# Fitting a helical minibinder to a Cro/CI family regulator

The site on this bacterial Cro/CI family transcriptional regulator posed a mixed chemical problem: a binder had to cover nonpolar side chains while accommodating exposed loop backbone and nearby charges of both signs.

Target sequence: MPIIVKLDVMLSMRKMKSKDLAAAVGITEQNLSLLKSGKVKGVRFDTLEAICRELGCQPGDLLGYQPK

Starting design, an 80-residue minibinder: SSELEQHIDLIAAIAVEVRDNRERPGARPMARQFAKIVADPGLAREIRRLGRESSDPEVRAGAARYLDAREAILRWYRSQ

Predicted structure:
Amino acid sequence: MPIIVKLDVMLSMRKMKSKDLAAAVGITEQNLSLLKSGKVKGVRFDTLEAICRELGCQPGDLLGYQPK
Amino acid sequence: SSELEQHIDLIAAIAVEVRDNRERPGARPMARQFAKIVADPGLAREIRRLGRESSDPEVRAGAARYLDAREAILRWYRSQ
């Protein structure tokens, strides 16, 4: 089973809009869109921590792996 | 290409950031949990495959960054 970044899945499960997460974390919707698409070369620890706090998860949960 | 190839830079960025911040106040429990997740051999096996086999040098570089961060995190975790 392929690896997925689960940010979109977690937003849907929490019934949270991307704009609301971006506002709560203190980043632009454009920056959050780049994170969702995986088109980033880095992420600040404070941003990662805030995302995980708002989603009620750990950073490893964002990596997503589903063994067959 | 695969979801893993598409997202390798984010995956590596997360691992690198956890590696570099594991000793910040309050971060050790999160870093210990992250260590248990990256210890799972399935993701490591797939990312090693990308590092060996991808035709895209940026994908290979992302795989290498993840694997370096993973090894540092696991070495640190074993020393706890």

All structures and binding effects described here came from computation, with none measured experimentally.

At the start, binder helix 1 ran from the target's N-terminal segment, along its Gly38–Arg44 loop, to its Phe45. Binder helix 2 covered target Pro59, Gly60 and Leu63. Each mutant was made from the running best, and its swaps were carried forward only if it outperformed that design.

## Helix 1 along the target's loop

D9E/V38I/G42L left predicted binding about the same. Binder Asp9 had rested against target Lys41, which the longer Glu9 only grazed, though it kept the negative charge. Binder Ile38 lost valine's faint touch on target Leu63, while Leu42 settled against target Tyr65. The small gains and losses may have cancelled.

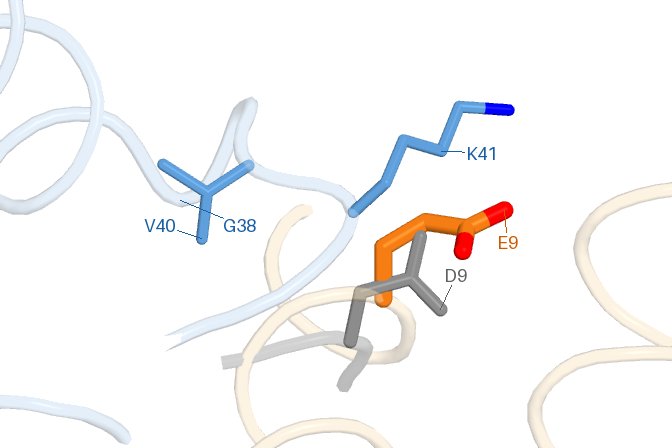
D9E beside target Gly38, Val40 and Lys41, with the old side chain gray, the new one orange and target residues blue. Only one of the repeated predictions is pictured each time, with dashes for its possible hydrogen bonds; the discussion ignores those that don't recur across predictions.

L4I/L10E was predicted to weaken binding severely. Binder Leu4 had touched target Ile3, and Leu10 had nestled among target Val5, Leu35, Gly38 and Val40. The mutant could not be placed reliably. Burying a carboxylate in that nonpolar pocket was a likely cost, although neither swap was tested alone.

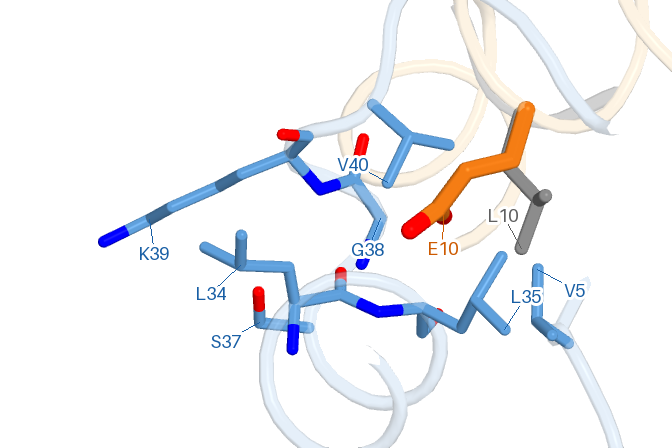
L10E, laid onto the earlier pose, among target Val5, Leu35, Gly38 and Val40.

Q6R/D9S underperformed badly in silico. Binder Gln6 had skimmed target Ser37 and Gly38, next to where Asp9 met target Lys41. Adding a positive charge and removing a negative one near that lysine may have been unfavorable, but there was no trustworthy complex to inspect.

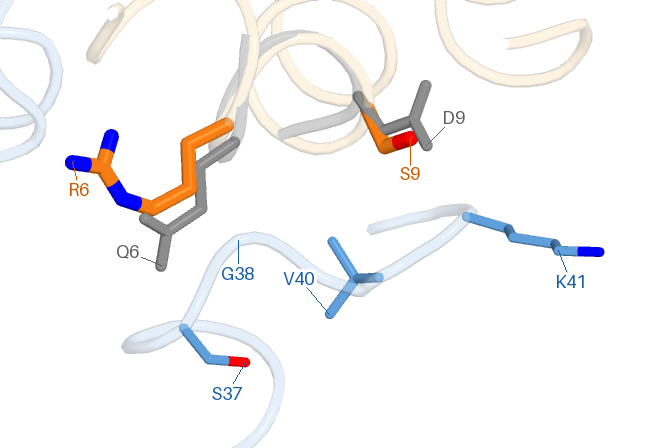
Q6R/D9S near target Ser37, Gly38, Val40 and Lys41.

## The nonpolar faces of helices 1 and 2

E3D/F34G was predicted to impair binding greatly, and its docking was uncertain. Binder Glu3 had lain against target Ile4, while Phe34 had covered target Pro59, Gly60 and Leu63. Glycine, lacking a side chain, probably left that patch bare.

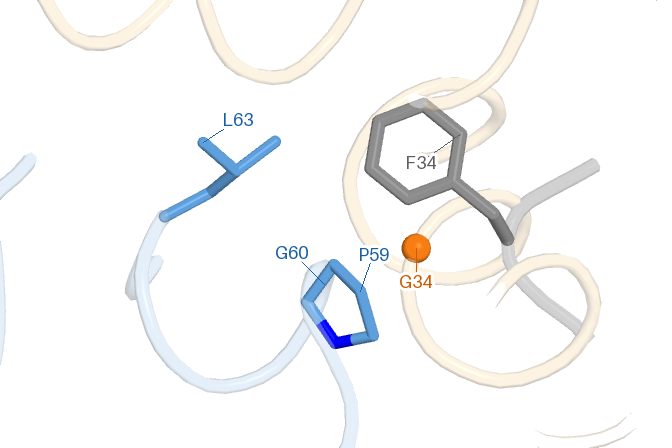
F34G, laid onto the earlier pose, facing target Pro59, Gly60 and Leu63.

L10N/M30I/G42F underperformed by a wide margin in silico, with no dependable binding mode. Binder Met30 had spanned target Phe45 and Pro59, and Gly42 had brushed target Tyr65. A polar group again replaced binder Leu10 in its pocket, a plausible cause that could not be separated from the other swaps.

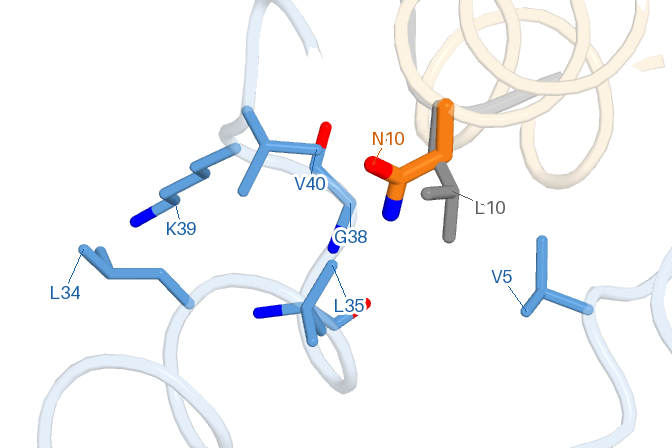
L10N, overlaid on the earlier pose, among target Val5, Leu35, Gly38 and Val40.

Binding was predicted to weaken sharply with F34S/L43T. Small hydroxyl side chains replaced both the binder's ring over target Pro59 and Leu63 and its leucine against target Ile3. No convincing complex formed in the model, consistent with too little nonpolar cover.

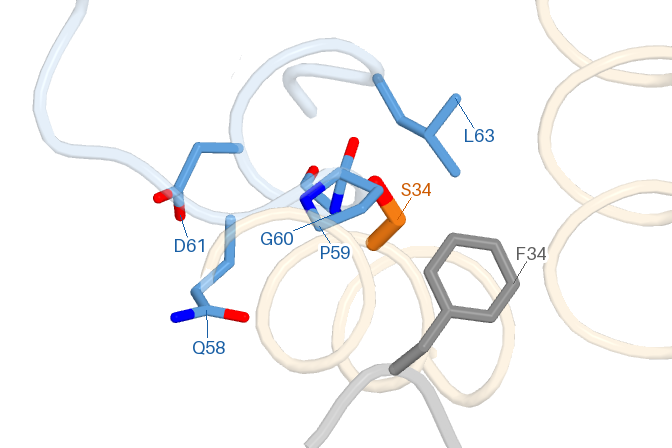
F34S, overlaid on the earlier pose, facing target Pro59, Gly60 and Leu63.

## Around target Phe45

A27S/D40Q/D68E was predicted to improve binding and became the running best. Binder Ala27 had grazed target Phe45, and Ser27 also brushed target Glu49. Binder positions 40 and 68 had no persistent contact before or after, and Glu17 lost its packing against target Arg44. These contacts did not explain the gain.

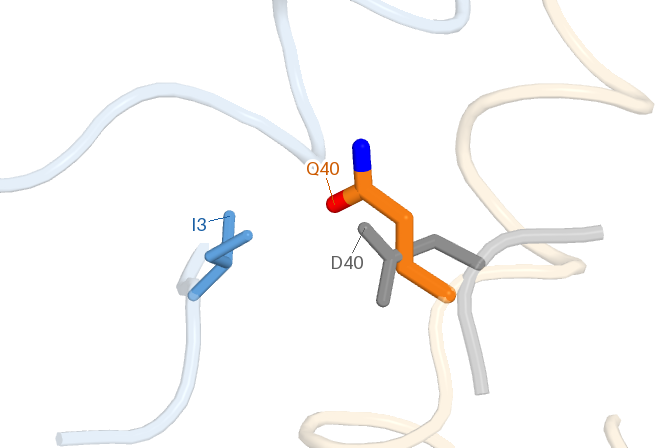
D40Q shown with target Ile3.

L4F/E17Y/R24W greatly underperformed the new running best in silico and could not be docked with confidence. Binder Leu4 had only skimmed target Ile4, but Glu17 had hydrogen-bonded to the backbone of target Phe45, and Arg24 had formed a salt bridge with target Asp46. Bulky aromatics probably could not replace those polar pairings.

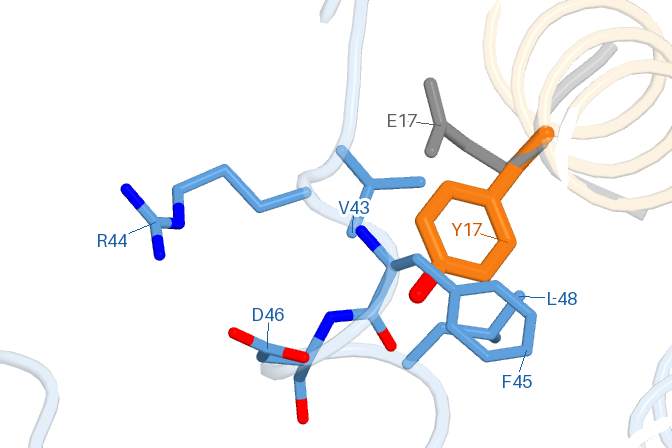
E17Y, laid onto the earlier pose, beside target Val43, Arg44, Phe45 and Asp46.

## The target's N-terminal segment and neighboring pocket

H7Y/A39L outperformed in silico, and both swaps were kept. Like histidine, binder Tyr7 contacted target Ser37 and Gly38 and hydrogen-bonded to the backbone of target Lys36, but it lay against target Ile3 and Val5 instead of Ile4. The binder shifted, its Ile11 gaining target Ile3 and its Leu10 losing target Val5 and Leu35. Binder position 39 stayed off the interface, making the larger ring the likelier, though unproven, contributor.

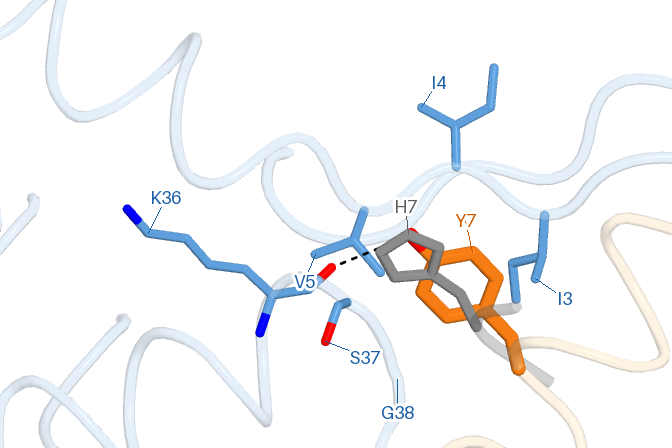
H7Y among target Ile3, Ile4, Val5, Lys36, Ser37 and Gly38.

L10F/I11M/F34L was predicted to impair binding. Binder Phe10 reached further than leucine, adding target Val5, Leu35 and Leu63, and Met11 stayed on target Ile3. However, binder Leu34 gave up target Leu48, Cys52 and Leu63 while gaining Phe45, and binder Tyr7 lost target Ile3 and Ser37. A fuller pocket apparently did not repay the losses elsewhere.

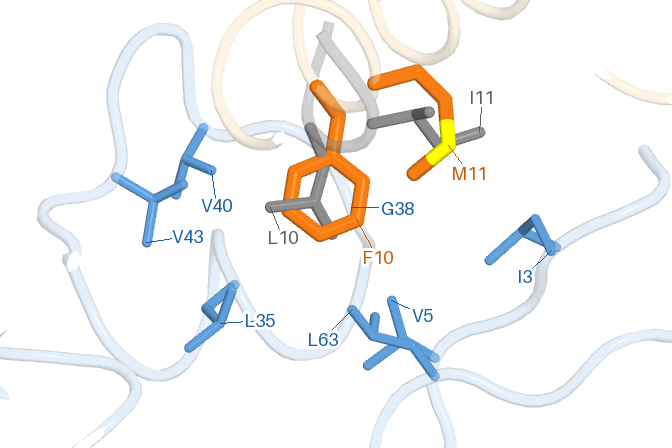
L10F/I11M near target Ile3, Val5, Leu35, Val40 and Leu63.

## Charges around target Lys41

E3D/I11V/E58L made no appreciable difference in silico. Binder Asp3 added target Met1 to the existing Pro2 contact, and binder Val11 retained target Ile3. Replacing binder Glu58 removed a salt bridge to target Lys41, suggesting that this pairing was dispensable or its loss offset.

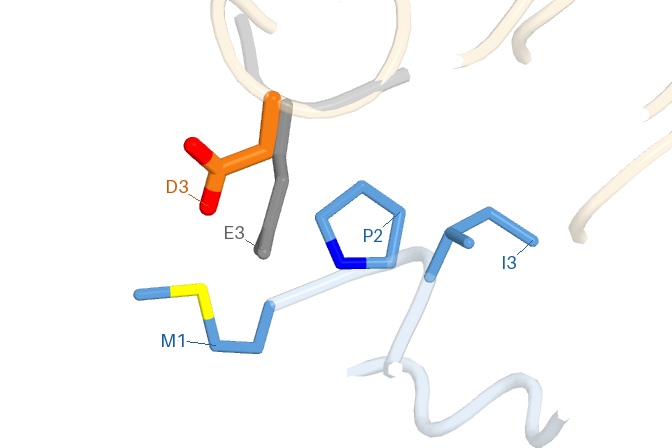
E3D beside target Met1, Pro2 and Ile3.

D9S/R22I was predicted to weaken binding. Binder Asp9 had formed its own salt bridge with target Lys41, whereas Ser9 merely brushed target Gly38 and Val40. Binder position 22 had no lasting contact either way, but Arg24 lost its bridge to target Asp46. Either missing charge pair could have mattered.

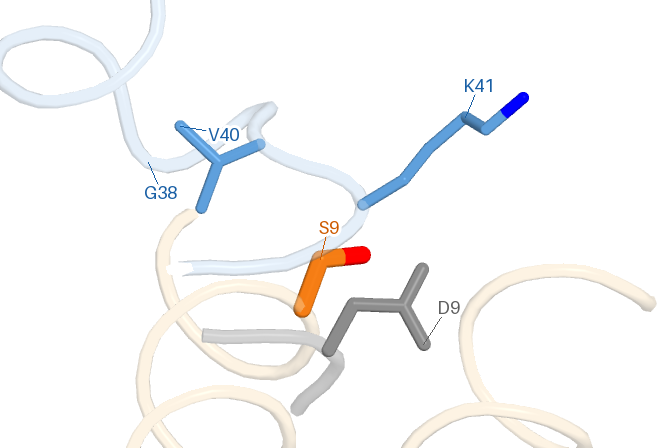
D9S near target Gly38, Val40 and Lys41.

Y7H/D9S/S27A also underperformed in silico. Binder His7 kept target Val5 and Gly38 but lost Ile3, Ser37 and the Lys36 hydrogen bond. Binder Ser9 met target Lys39 instead of Lys41, while Ala27 stayed on target Phe45. The bridge from binder Arg24 disappeared again, leaving several possible causes.

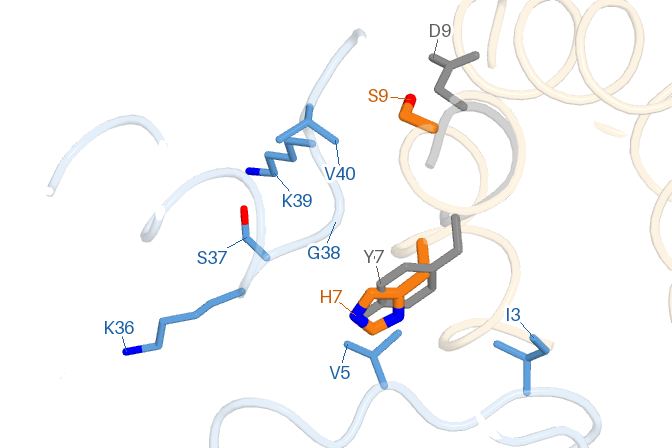
Y7H/D9S with target Ile3, Val5 and Lys36 through Val40.

## The patch between target Phe45 and Leu63

Q6I/I14L/M30E was predicted to impair binding severely. Binder Met30 had touched target Phe45, Glu49, Cys52 and Pro59; Glu30 retained only Glu49, putting like charges together. Binder Ile6 lost glutamine's hydrogen bond to the backbone of target Ser37, and Leu14 sat more loosely than isoleucine on target Leu48 and Leu63. Repulsion and poorer packing probably combined.

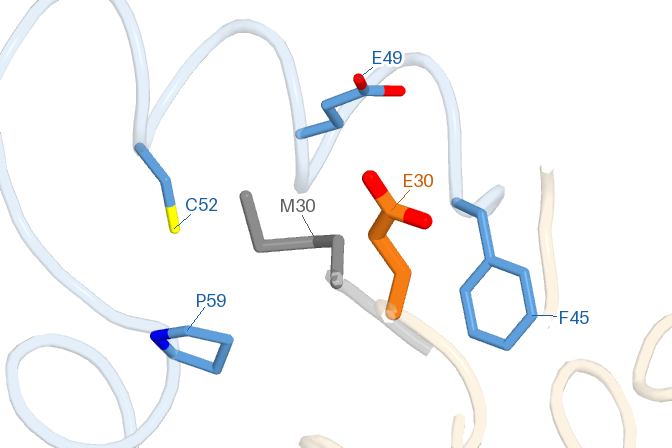
M30E among target Phe45, Glu49, Cys52 and Pro59.

In silico, L4Y/Y7H/I14P underperformed heavily and found no reliable placement. Binder Leu4 had been off the interface, but Tyr7 had made broad contact, and Ile14 had rested on target Leu48 and Leu63. Proline, lacking a backbone NH, may also have distorted helix 1.

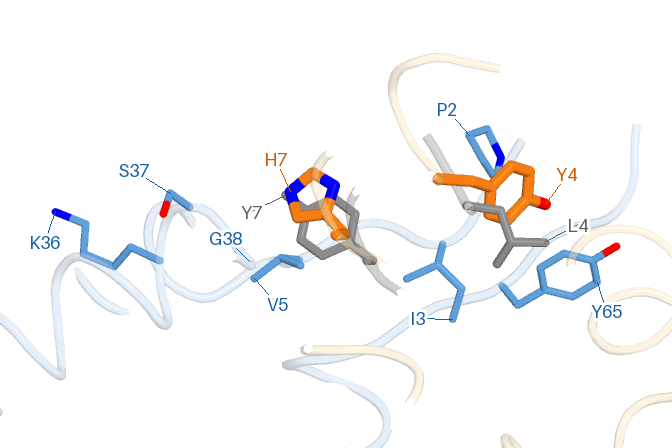
L4Y/Y7H with target Pro2, Ile3, Val5, Lys36, Ser37, Gly38 and Tyr65.

Binding was predicted to weaken with I37H/E46F/E58W. Binder His37 kept target Leu63 but traded Pro59 for Gly60, perhaps suiting this nonpolar patch less well than isoleucine. Binder Phe46 gained only a glancing contact with target Tyr65, and Trp58 reduced the salt bridge with target Lys41 to a light touch.

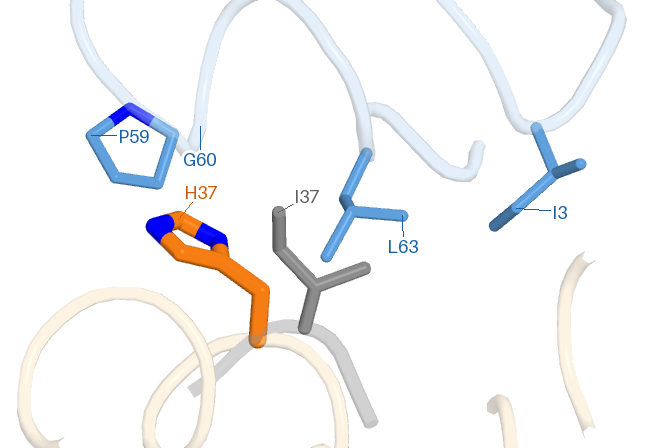
I37H near target Ile3, Pro59, Gly60 and Leu63.

E3P/M30L/V38L was predicted to strengthen binding and was carried forward. Binder Pro3 met target Met1 instead of Pro2. Binder Leu30 retained target Phe45, Glu49 and Pro59, though not Cys52, and Leu38 newly brushed target Leu63. Along helix 1, Leu4 gained target Ile3, Ile11 gained target Leu63, and Leu10 formed a backbone-to-backbone hydrogen bond with target Gly38. That helix may have seated better, but no single swap could be credited.

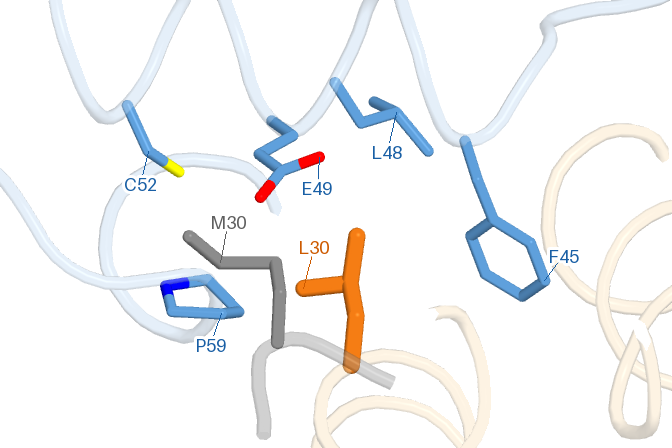
M30L among target Phe45, Leu48, Glu49, Cys52 and Pro59.

## The whole interface

The overall best design carried E3P/H7Y/A27S/M30L/V38L/A39L/D40Q/D68E. It far outperformed the start in silico, with a confidently modelled interface.

Final sequence: SSPLEQYIDLIAAIAVEVRDNRERPGSRPLARQFAKILLQPGLAREIRRLGRESSDPEVRAGAARYLEAREAILRWYRSQ

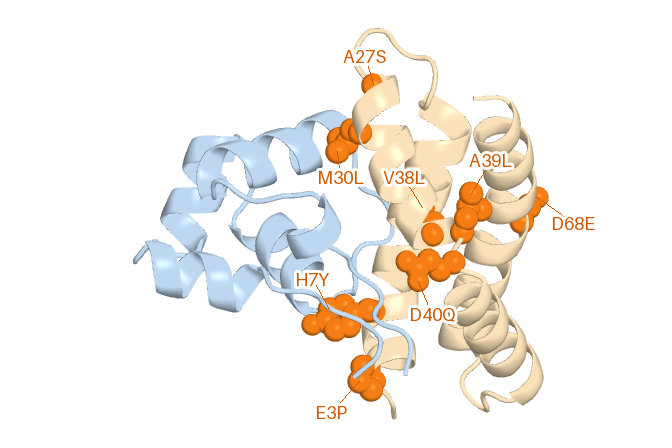
The final complex, with the target pale blue, the binder pale orange and side chains differing from the start as orange spheres.

The predictions favored a nonpolar binding face edged with specific polar contacts. On binder helix 1, that meant tyrosine at 7 over target Ile3 and Val5, leucine at 10 against target Gly38 and Val40, and branched aliphatic residues at 11 and 14. It also meant an acid at 9 near target Lys41 and glutamate at 17 for the backbone of target Phe45. On helix 2, they favored leucine or methionine at 30, phenylalanine at 34 and isoleucine at 37, together covering target Phe45, Leu48, Pro59 and Leu63.

The predictions disfavored binders with polar residues at 10, serine at 9, proline at 14, aromatics at 17 and 24, an acid at 30 or smaller side chains at 34. Because every mutant combined swaps, each of these preferences remained an inference.